# Side-chain swaps in a nanobody against an Acidobacteriota antitoxin-domain protein

The starting design is a nanobody that sits against a largely helical surface of its target, an Antitoxin Xre/MbcA/ParS-like toxin-binding domain-containing protein from Acidobacteriota. All structures and binding effects described here are model predictions, and none is an experimental finding.

Target sequence: MTSPAAVARLVPVIAHAVAVFGDEQKATHWLSTPLPLLDNRAPAELLVTDDGIELVERTLTRIEHNIPS

Starting design: QVQLVESGGGLVQAGGSLRLSCAASGRTSLTVATGWFRQAPGKEREFVAVVISVLGLTDYAHSVKGRFTISRDNAKNTVYLQMNSLKPEDTAVYYCAVITPYARPGEYDYWGQGTQVTVSS

The predicted pose of the binder on its target:
């Protein structure tokens, strides 16, 4: 069995991204786009380790808090 | 609200193939993951396969790995389950389900009505 825990582990951060950007296509675009603050890595590249997942979560939280209401 | 409609079920001989479709409508832009589940008579519903819509990551139950493939057509808001090398023990009602960001942790929050798959020997 491929790592079901690994795929299931990603659902929360993916859900967070969809919630922040308002749709799955925008979340996909952001996760696939190299960002200077991540040393020009796409957020999706970081989702292979717990530290990378946490960094992506922190980045999403910053975006969420900086979106004008 | 997301509405899900399964199709593609039917009767097939062992060793045969079927492709199931799960067409989504409504607020489909919030889908995080789409999964397939099945329930045989007298048994509990069991996980079959999942695709995370955003990254296309997939996973499968051990019993179907190598025989079934889940895939997604973004343009049609449709998720497919390609079932090859079917066995009589694959006989079940197959359901698709989705997770949205508002689902309780670990839960699929919208479900289809199911499509019957029958594999004869």
């Amino acid at each position: 069995m491929t790592s079901p825990a690994a795929v299931a582990r990603l659902v929360p951060v993916i859900a967070h991204a969809v919630a922040v950007f308002g749709d799955e296509q925008k979340a996909t675009h952001w996760l696939s786009t190299p960002l200077p603050l991540l040393d020009n890595r796409a957020p999706a590249e970081l989702l292979v380790t717990d530290d990378g997942i946490e960094l992506v979560e922190r980045t999403l939280t910053r975006i969420e808090h900086n979106i004008p209401s | 609200q997301v509405q899900l409609v399964e199709s593609g079920g039917g009767l097939v001989q062992a060793g045969g193939s079927l492709r199931l479709s799960c067409a989504a409508s409504g607020r489909t832009s919030l889908t995080v993951a789409t999964g397939w589940f099945r329930q045989a008579p007298g048994k509990e519903r069991e996980f079959v396969a999942v695709v995370i819509s955003v990254l296309g990551l997939t996973d499968y139950a051990h019993s179907v790995k190598g025989r079934f493939t889940i895939s997604r057509d973004n343009a049609k808001n449709t998720v497919y389950l390609q079932m090859n090398s079917l066995k009589p023990e694959d006989t079940a009602v197959y359901y698709c389900a989705v997770i949205t960001p508002y689902a309780r942790p670990g839960e699929y929050d919208y479900w289809g009505q199911g499509t019957q798959v029958t594999v004869s020997s």

Numbering runs sequentially along each chain and follows no antibody scheme. In CDR1, binder Val32 packs on target Ile14, Ala15 and Val18, while Ser29 meets target Asp23 and Glu24. From CDR2, Ile52, Val54, Leu55 and Asp59 cover a patch that includes target Val7, Ile14, Thr28 and Leu31. In CDR3, Ile99 rests on target Val11, and Pro101 on target Ala15, Val18 and Ala19. The binder's framework residue Arg72 forms a salt bridge with target Glu24.

Each trial makes one swap in the incumbent, the best design so far, and is compared with it.

## Trial 1: V54F

Phenylalanine replaces binder Val54, which packs on target Ile14, Glu24, Ala27 and Thr28 and hydrogen-bonds to Thr28 through its backbone. The calculation strongly disfavors the swap and yields no reliable pose. A rigid aromatic ring is probably too bulky this close to the target helix.

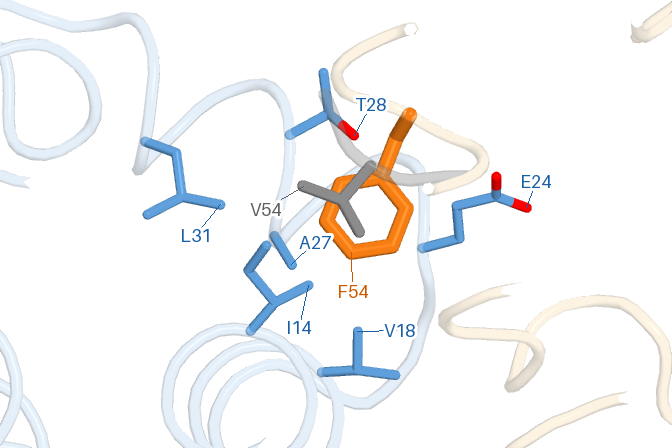
V54F beside target Ile14, Glu24, Ala27 and Thr28, with the old side chain in gray, the new one in orange and target residues in blue. Here and below, any dashes link polar atoms that lie close in one sampled model; some don't hold up in repeat predictions, and the text doesn't count them.

## Trial 2: V54M

The same valine, lying between target Ile14 and Thr28, becomes methionine. By the model, the variant is about as likely to bind, and the incumbent stays. Met54 packs on target Glu24, Gln25 and Thr28, without the Ile14 and Ala27 contacts or the backbone hydrogen bond. Its flexible chain may find room that a ring cannot.

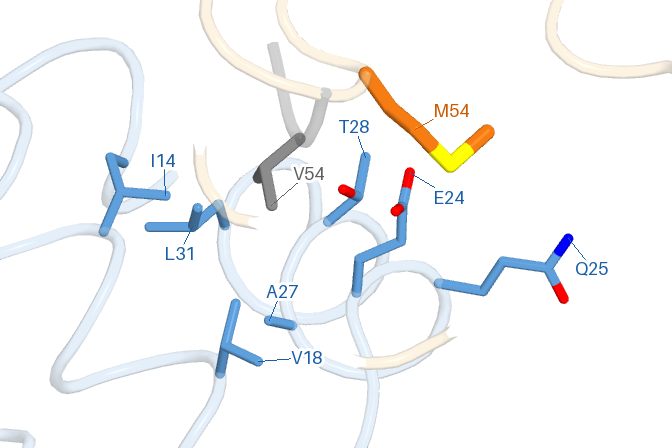
V54M with target Ile14, Glu24, Gln25 and Thr28.

## Trial 3: D59E

Binder Asp59, which rests on target Val7, is lengthened to glutamate. The modelled interface is essentially unchanged, so the swap is not kept. Glu59 retains the negative charge and reaches target Pro4 as well as Val7, but the added contact appears to be worth little.

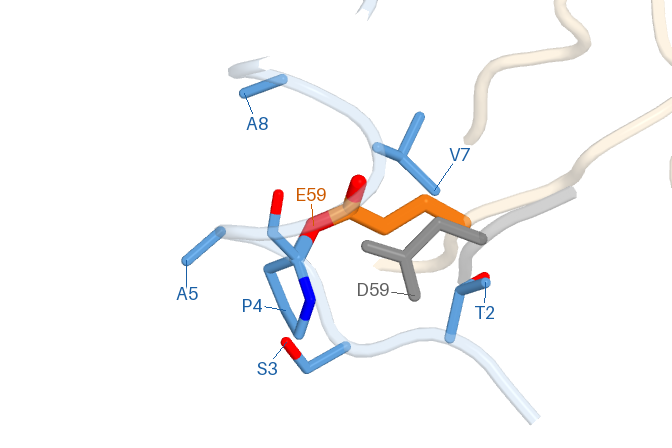
D59E near target Pro4 and Val7.

## Trial 4: V32I

Isoleucine adds a carbon to binder Val32, which sits against target Ile14, Ala15 and Val18. The variant is less likely to bind, by the model. Its placement on the target is uncertain. Since both side chains are hydrophobic and branched near the backbone, a tight limit on space is the likely explanation.

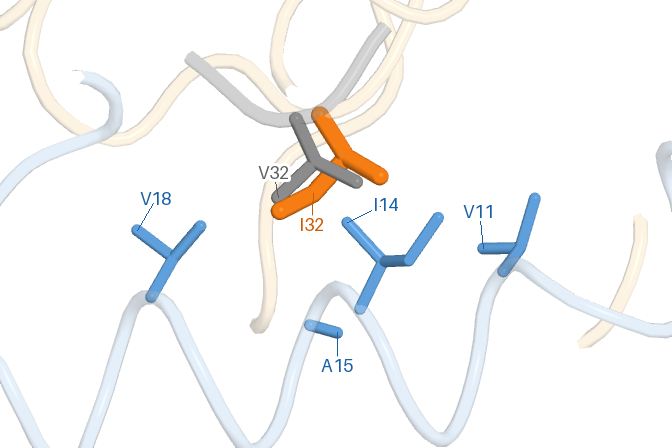
V32I against target Val11, Ile14, Ala15 and Val18.

## Trial 5: D59L

Leucine takes the place of binder Asp59, next to target Val7. The modelled interface deteriorates, and no dependable pose emerges. Although leucine might seem a natural partner for valine, this position may be exposed enough to solvent to prefer a charged group.

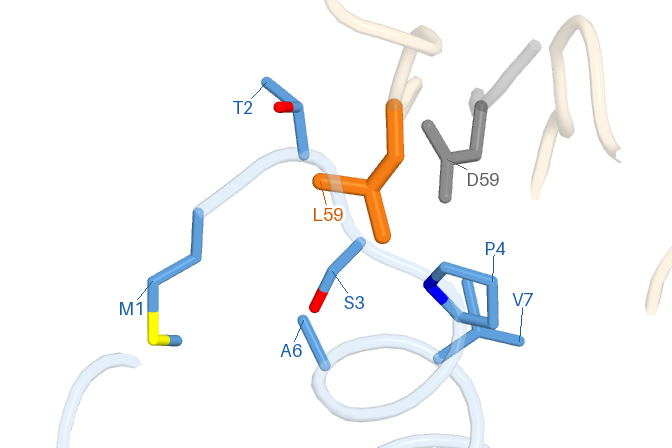
D59L near target Thr2, Pro4 and Val7.

## Trial 6: I52W

Binder Ile52 packs on target Val7 and Ile14, and this trial turns it into tryptophan. The swap is heavily disfavored by the calculation. The model cannot place the variant with confidence, plausibly because the broad indole ring prevents CDR2 from lying close to the helix.

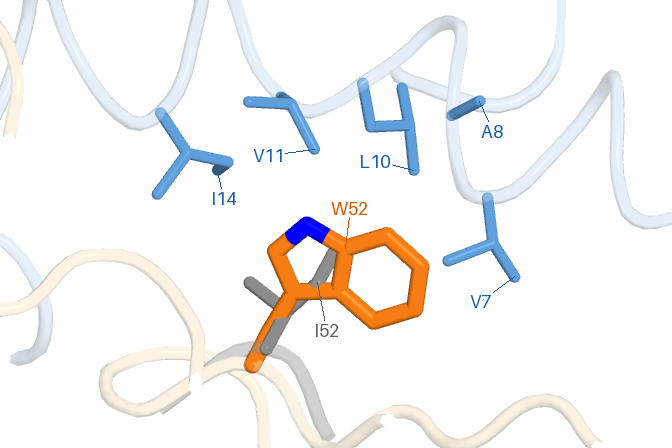
I52W laid onto the incumbent's pose, with target Val7, Leu10, Val11 and Ile14.

## Trial 7: S29F

Phenylalanine is substituted for binder Ser29, which packs on target Asp23 and shares a backbone-to-backbone hydrogen bond with target Glu24. The calculation has no real preference, and serine stays. Phe29 only grazes Glu24, binder Thr31 gains a backbone hydrogen bond to that residue, and binder Val32 loses target Val18. CDR1 seems to rearrange, trading contacts without net benefit.

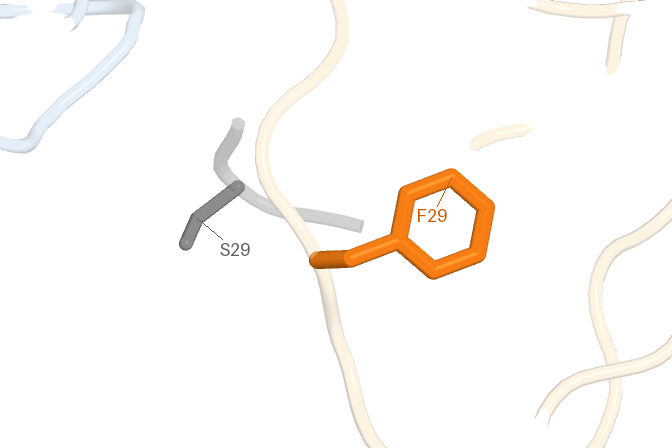
S29F with the old binder laid onto the new pose, where no target residue is close enough to be drawn.

## Trial 8: I52V

Binder Ile52, in contact with target Val7 and Ile14, is shortened to valine. Predicted binding is about the same, and the incumbent is retained. Val52 keeps Ile14 but gives up Val7, while binder Val54 picks up target Leu31. The site apparently tolerates a small loss of volume much better than a large gain.

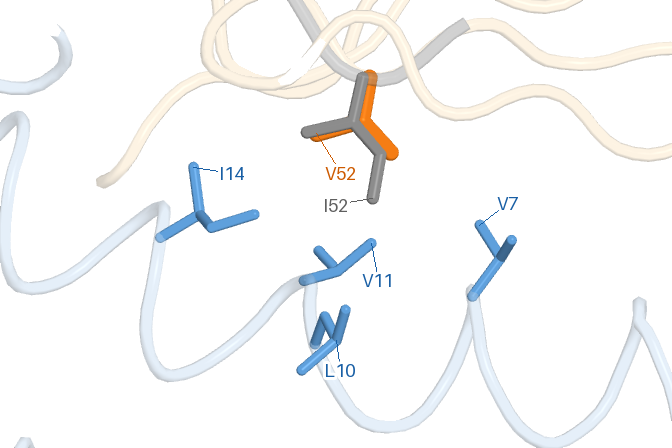
I52V with target Val7, Leu10, Val11 and Ile14.

## Trial 9: L30V

Valine replaces Leu30, a binder CDR1 residue that only brushes target Val18, Gly22 and Asp23. The calculation disfavors the change. Val30 still lightly touches Val18 and Gly22, and losing the faint Asp23 contact hardly explains the result. Leucine may help to shape the loop.

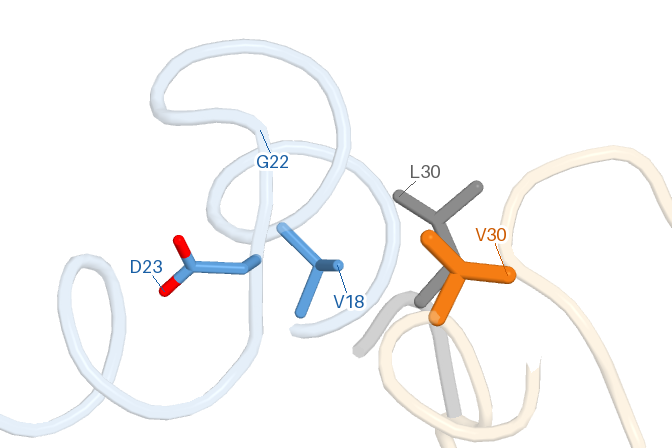
L30V beside target Val18, Gly22 and Asp23.

## Trial 10: V32P

Binder Val32, on the patch formed by target Ile14, Ala15 and Val18, becomes proline. The modelled interface deteriorates sharply, leaving no trustworthy pose. Proline is similar in size to valine, but it restricts the backbone and removes an amide hydrogen, which could disturb a closely fitted part of CDR1.

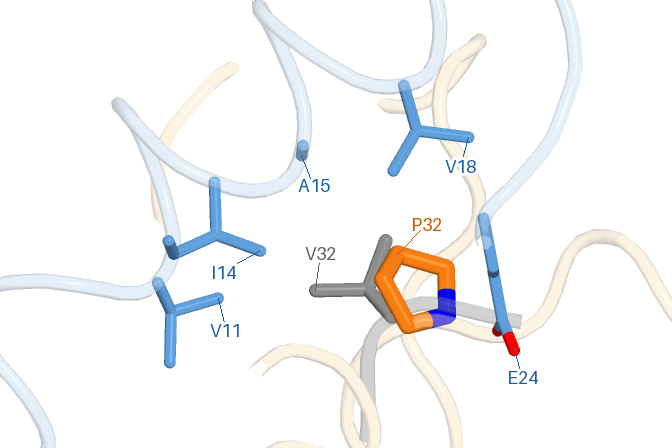
V32P with target Ile14, Ala15, Val18 and Glu24.

## Trial 11: V32M

Methionine is tried in place of binder Val32, facing target Ile14, Ala15 and Val18. By the model, this variant is far less likely to bind. Its pose is unresolved. Flexibility does not seem to make up for extra length where a short, branched side chain already meets the helix.

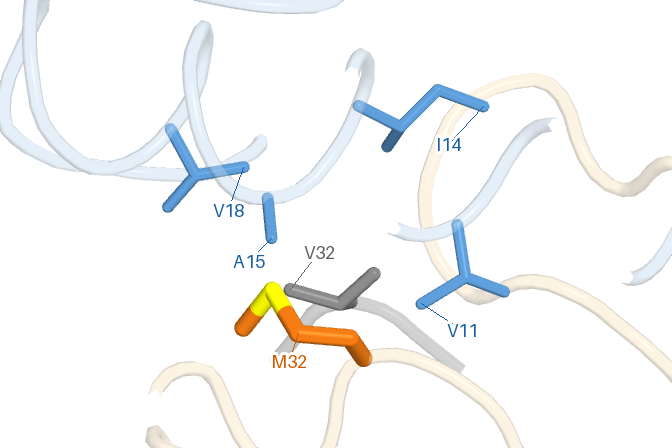
V32M against target Val11, Ile14, Ala15 and Val18.

## Trial 12: D59V

This swap puts valine at binder position 59, where aspartate contacts target Val7. It is disfavored by the calculation, which settles on no convincing pose. Both hydrophobic replacements fare worse while glutamate is neutral, suggesting that charge or polarity matters here. No salt bridge to the target accounts for that preference.

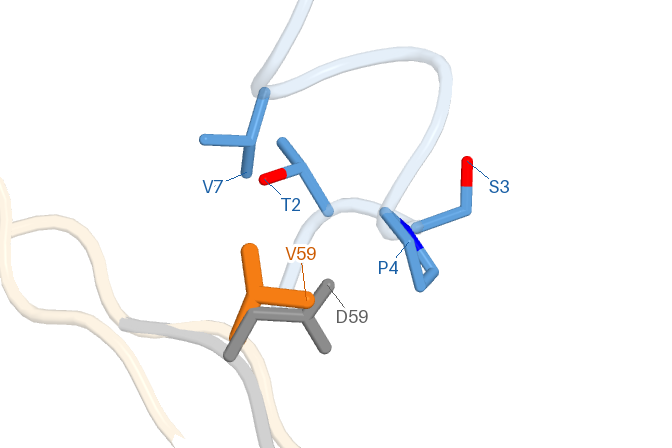
D59V near target Thr2, Ser3, Pro4 and Val7.

## Trial 13: L30N

Binder Leu30, at the fringe of target Val18, Gly22 and Asp23, is exchanged for asparagine. The model rates the variant less likely to bind. Asn30 makes the same light contacts, and binder Ile52 and Asp59 even gain packing on target Val11 and Ala5, respectively. The contacts do not explain the decline, although a structural role for leucine would fit both swaps here.

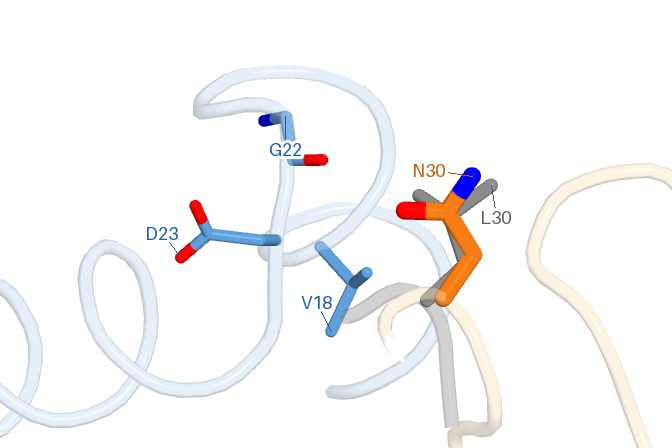
L30N beside target Val18, Gly22 and Asp23.

## Trial 14: V32W

Tryptophan replaces binder Val32 over target Ile14, Ala15 and Val18. The calculation disfavors it by a wide margin and finds no credible pose. The ring probably cannot fit against the helix. With isoleucine, proline and methionine also faring worse, the site appears to need both valine's compact shape and an ordinary backbone.

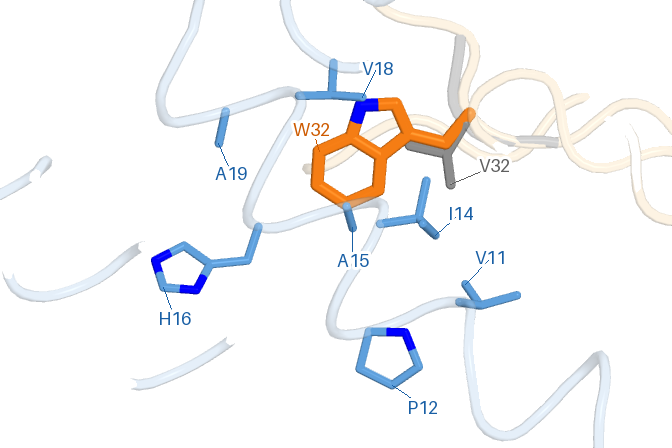
V32W laid onto the incumbent's pose, with target Val11, Ile14, Ala15, Val18 and Ala19.

## Trial 15: S53K

Lysine is introduced at binder Ser53, which lies in slight contact with target Glu24. The modelled interface deteriorates. Lys53 packs on Glu24 and forms a salt bridge with it, but that target residue loses both its salt bridge to binder Arg72 and its backbone hydrogen bond to binder Ser29. The new pairing seems to displace more than it supplies.

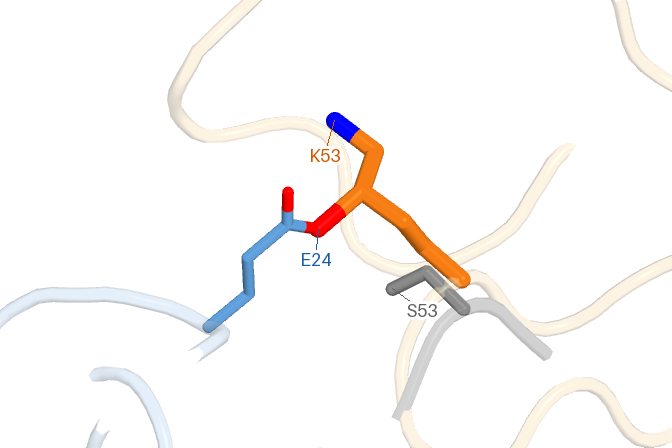
S53K next to target Glu24.

## Trial 16: V50I

Binder Val50, a CDR2 residue that just reaches target Val7, is extended to isoleucine. The swap is favored by the calculation, and V50I becomes the incumbent. Ile50 makes a similarly light contact, now with target Val11. The extra carbon may fill space beside the hydrophobic helix face or support neighboring binder residues, but such slight contacts leave the cause uncertain.

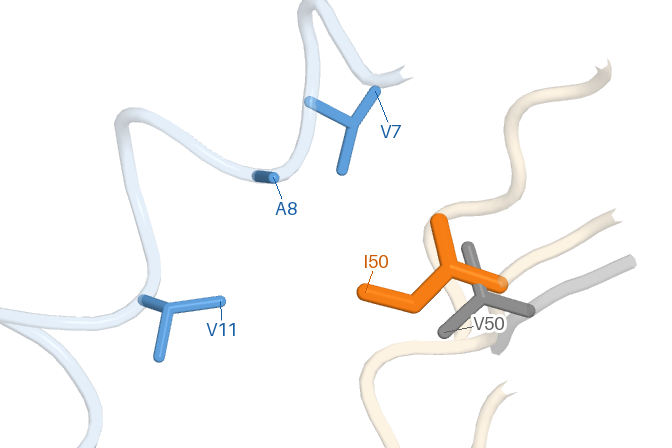
V50I with target Val7, Ala8 and Val11.

## Trial 17: V54A

In the V50I incumbent, binder Val54 packs on target Ile14, Glu24 and Thr28, with a backbone hydrogen bond to Thr28. This trial trims it to alanine. The modelled interface improves, and V50I/V54A becomes the incumbent.

Ala54 keeps only its packing and hydrogen bond with Thr28. Binder Ser53 also loses a hydrogen bond to target Glu24, and binder Leu55 loses target Leu31. An improvement despite these losses suggests relief of crowding, consistent with a site that tolerates flexible methionine but not rigid phenylalanine.

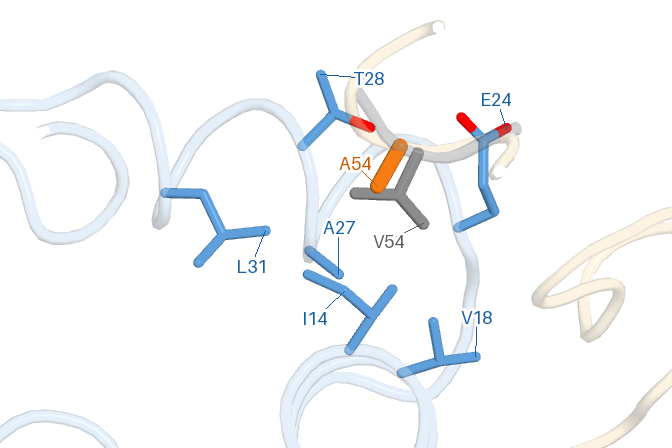
V54A with target Ile14, Glu24, Thr28 and Leu31.

## Trial 18: L57S

Serine replaces binder Leu57, which skims target Leu10 from CDR2. By the model, binding is neither more nor less likely, and the swap is not carried forward. Ser57 has no stable contact with the target, while binder Leu55 gains packing on target Leu47. Position 57 appears to be peripheral.

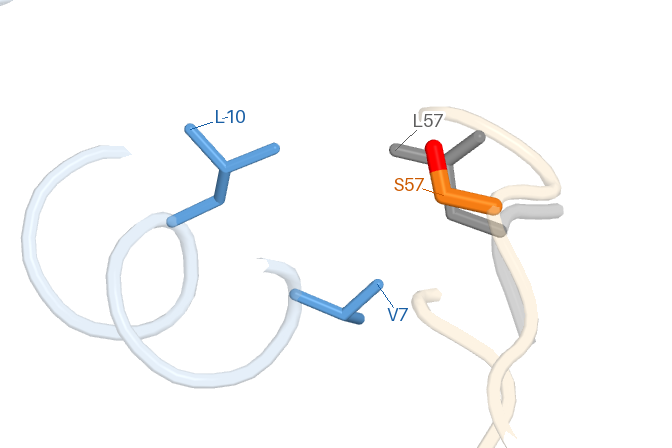
L57S near target Val7 and Leu10.

## The final design and the target's preferences

The best design overall is V50I/V54A. By the model, it is far more likely to bind than the starting design, although its predicted interface carries only moderate confidence.

Final design: QVQLVESGGGLVQAGGSLRLSCAASGRTSLTVATGWFRQAPGKEREFVAIVISALGLTDYAHSVKGRFTISRDNAKNTVYLQMNSLKPEDTAVYYCAVITPYARPGEYDYWGQGTQVTVSS

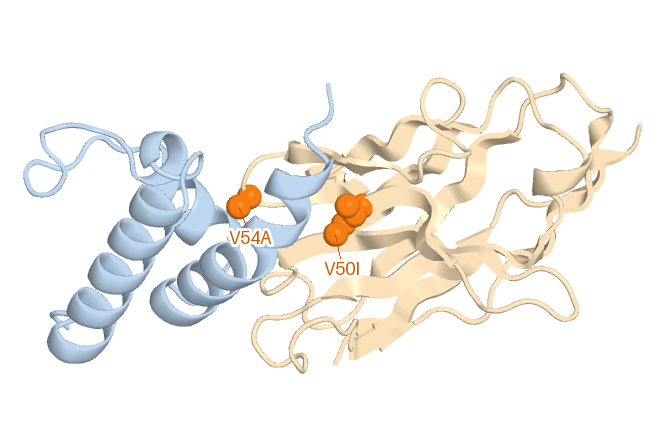
The whole final complex, with the target in pale blue, the binder in pale orange and the side chains of Ile50 and Ala54 as orange spheres.

The predictions favor compact hydrophobic side chains against the helical face formed by target Val7, Val11, Ile14, Ala15, Val18 and Ala19. Binder Val32 is the most sensitive position tested and is best left as valine. Position 52 accepts isoleucine or valine, and isoleucine is preferred to valine at position 50. Binder Leu55, Ile99 and Pro101 complete this packing but were not varied. At binder position 54, the calculation prefers alanine, which retains the backbone hydrogen bond to target Thr28.

On the polar side, the model favors keeping target Glu24 paired with binder Arg72 and the Ser29 backbone, with serine beside it at position 53. It also prefers leucine at binder position 30 and an acidic residue at 59, while 29 and 57 each tolerate a very different side chain.

The changes to avoid, according to the predictions, are large aromatic rings at binder positions 32, 52 and 54, a longer side chain or proline at 32, leucine or valine at 59, and a lysine at 53 that competes for target Glu24.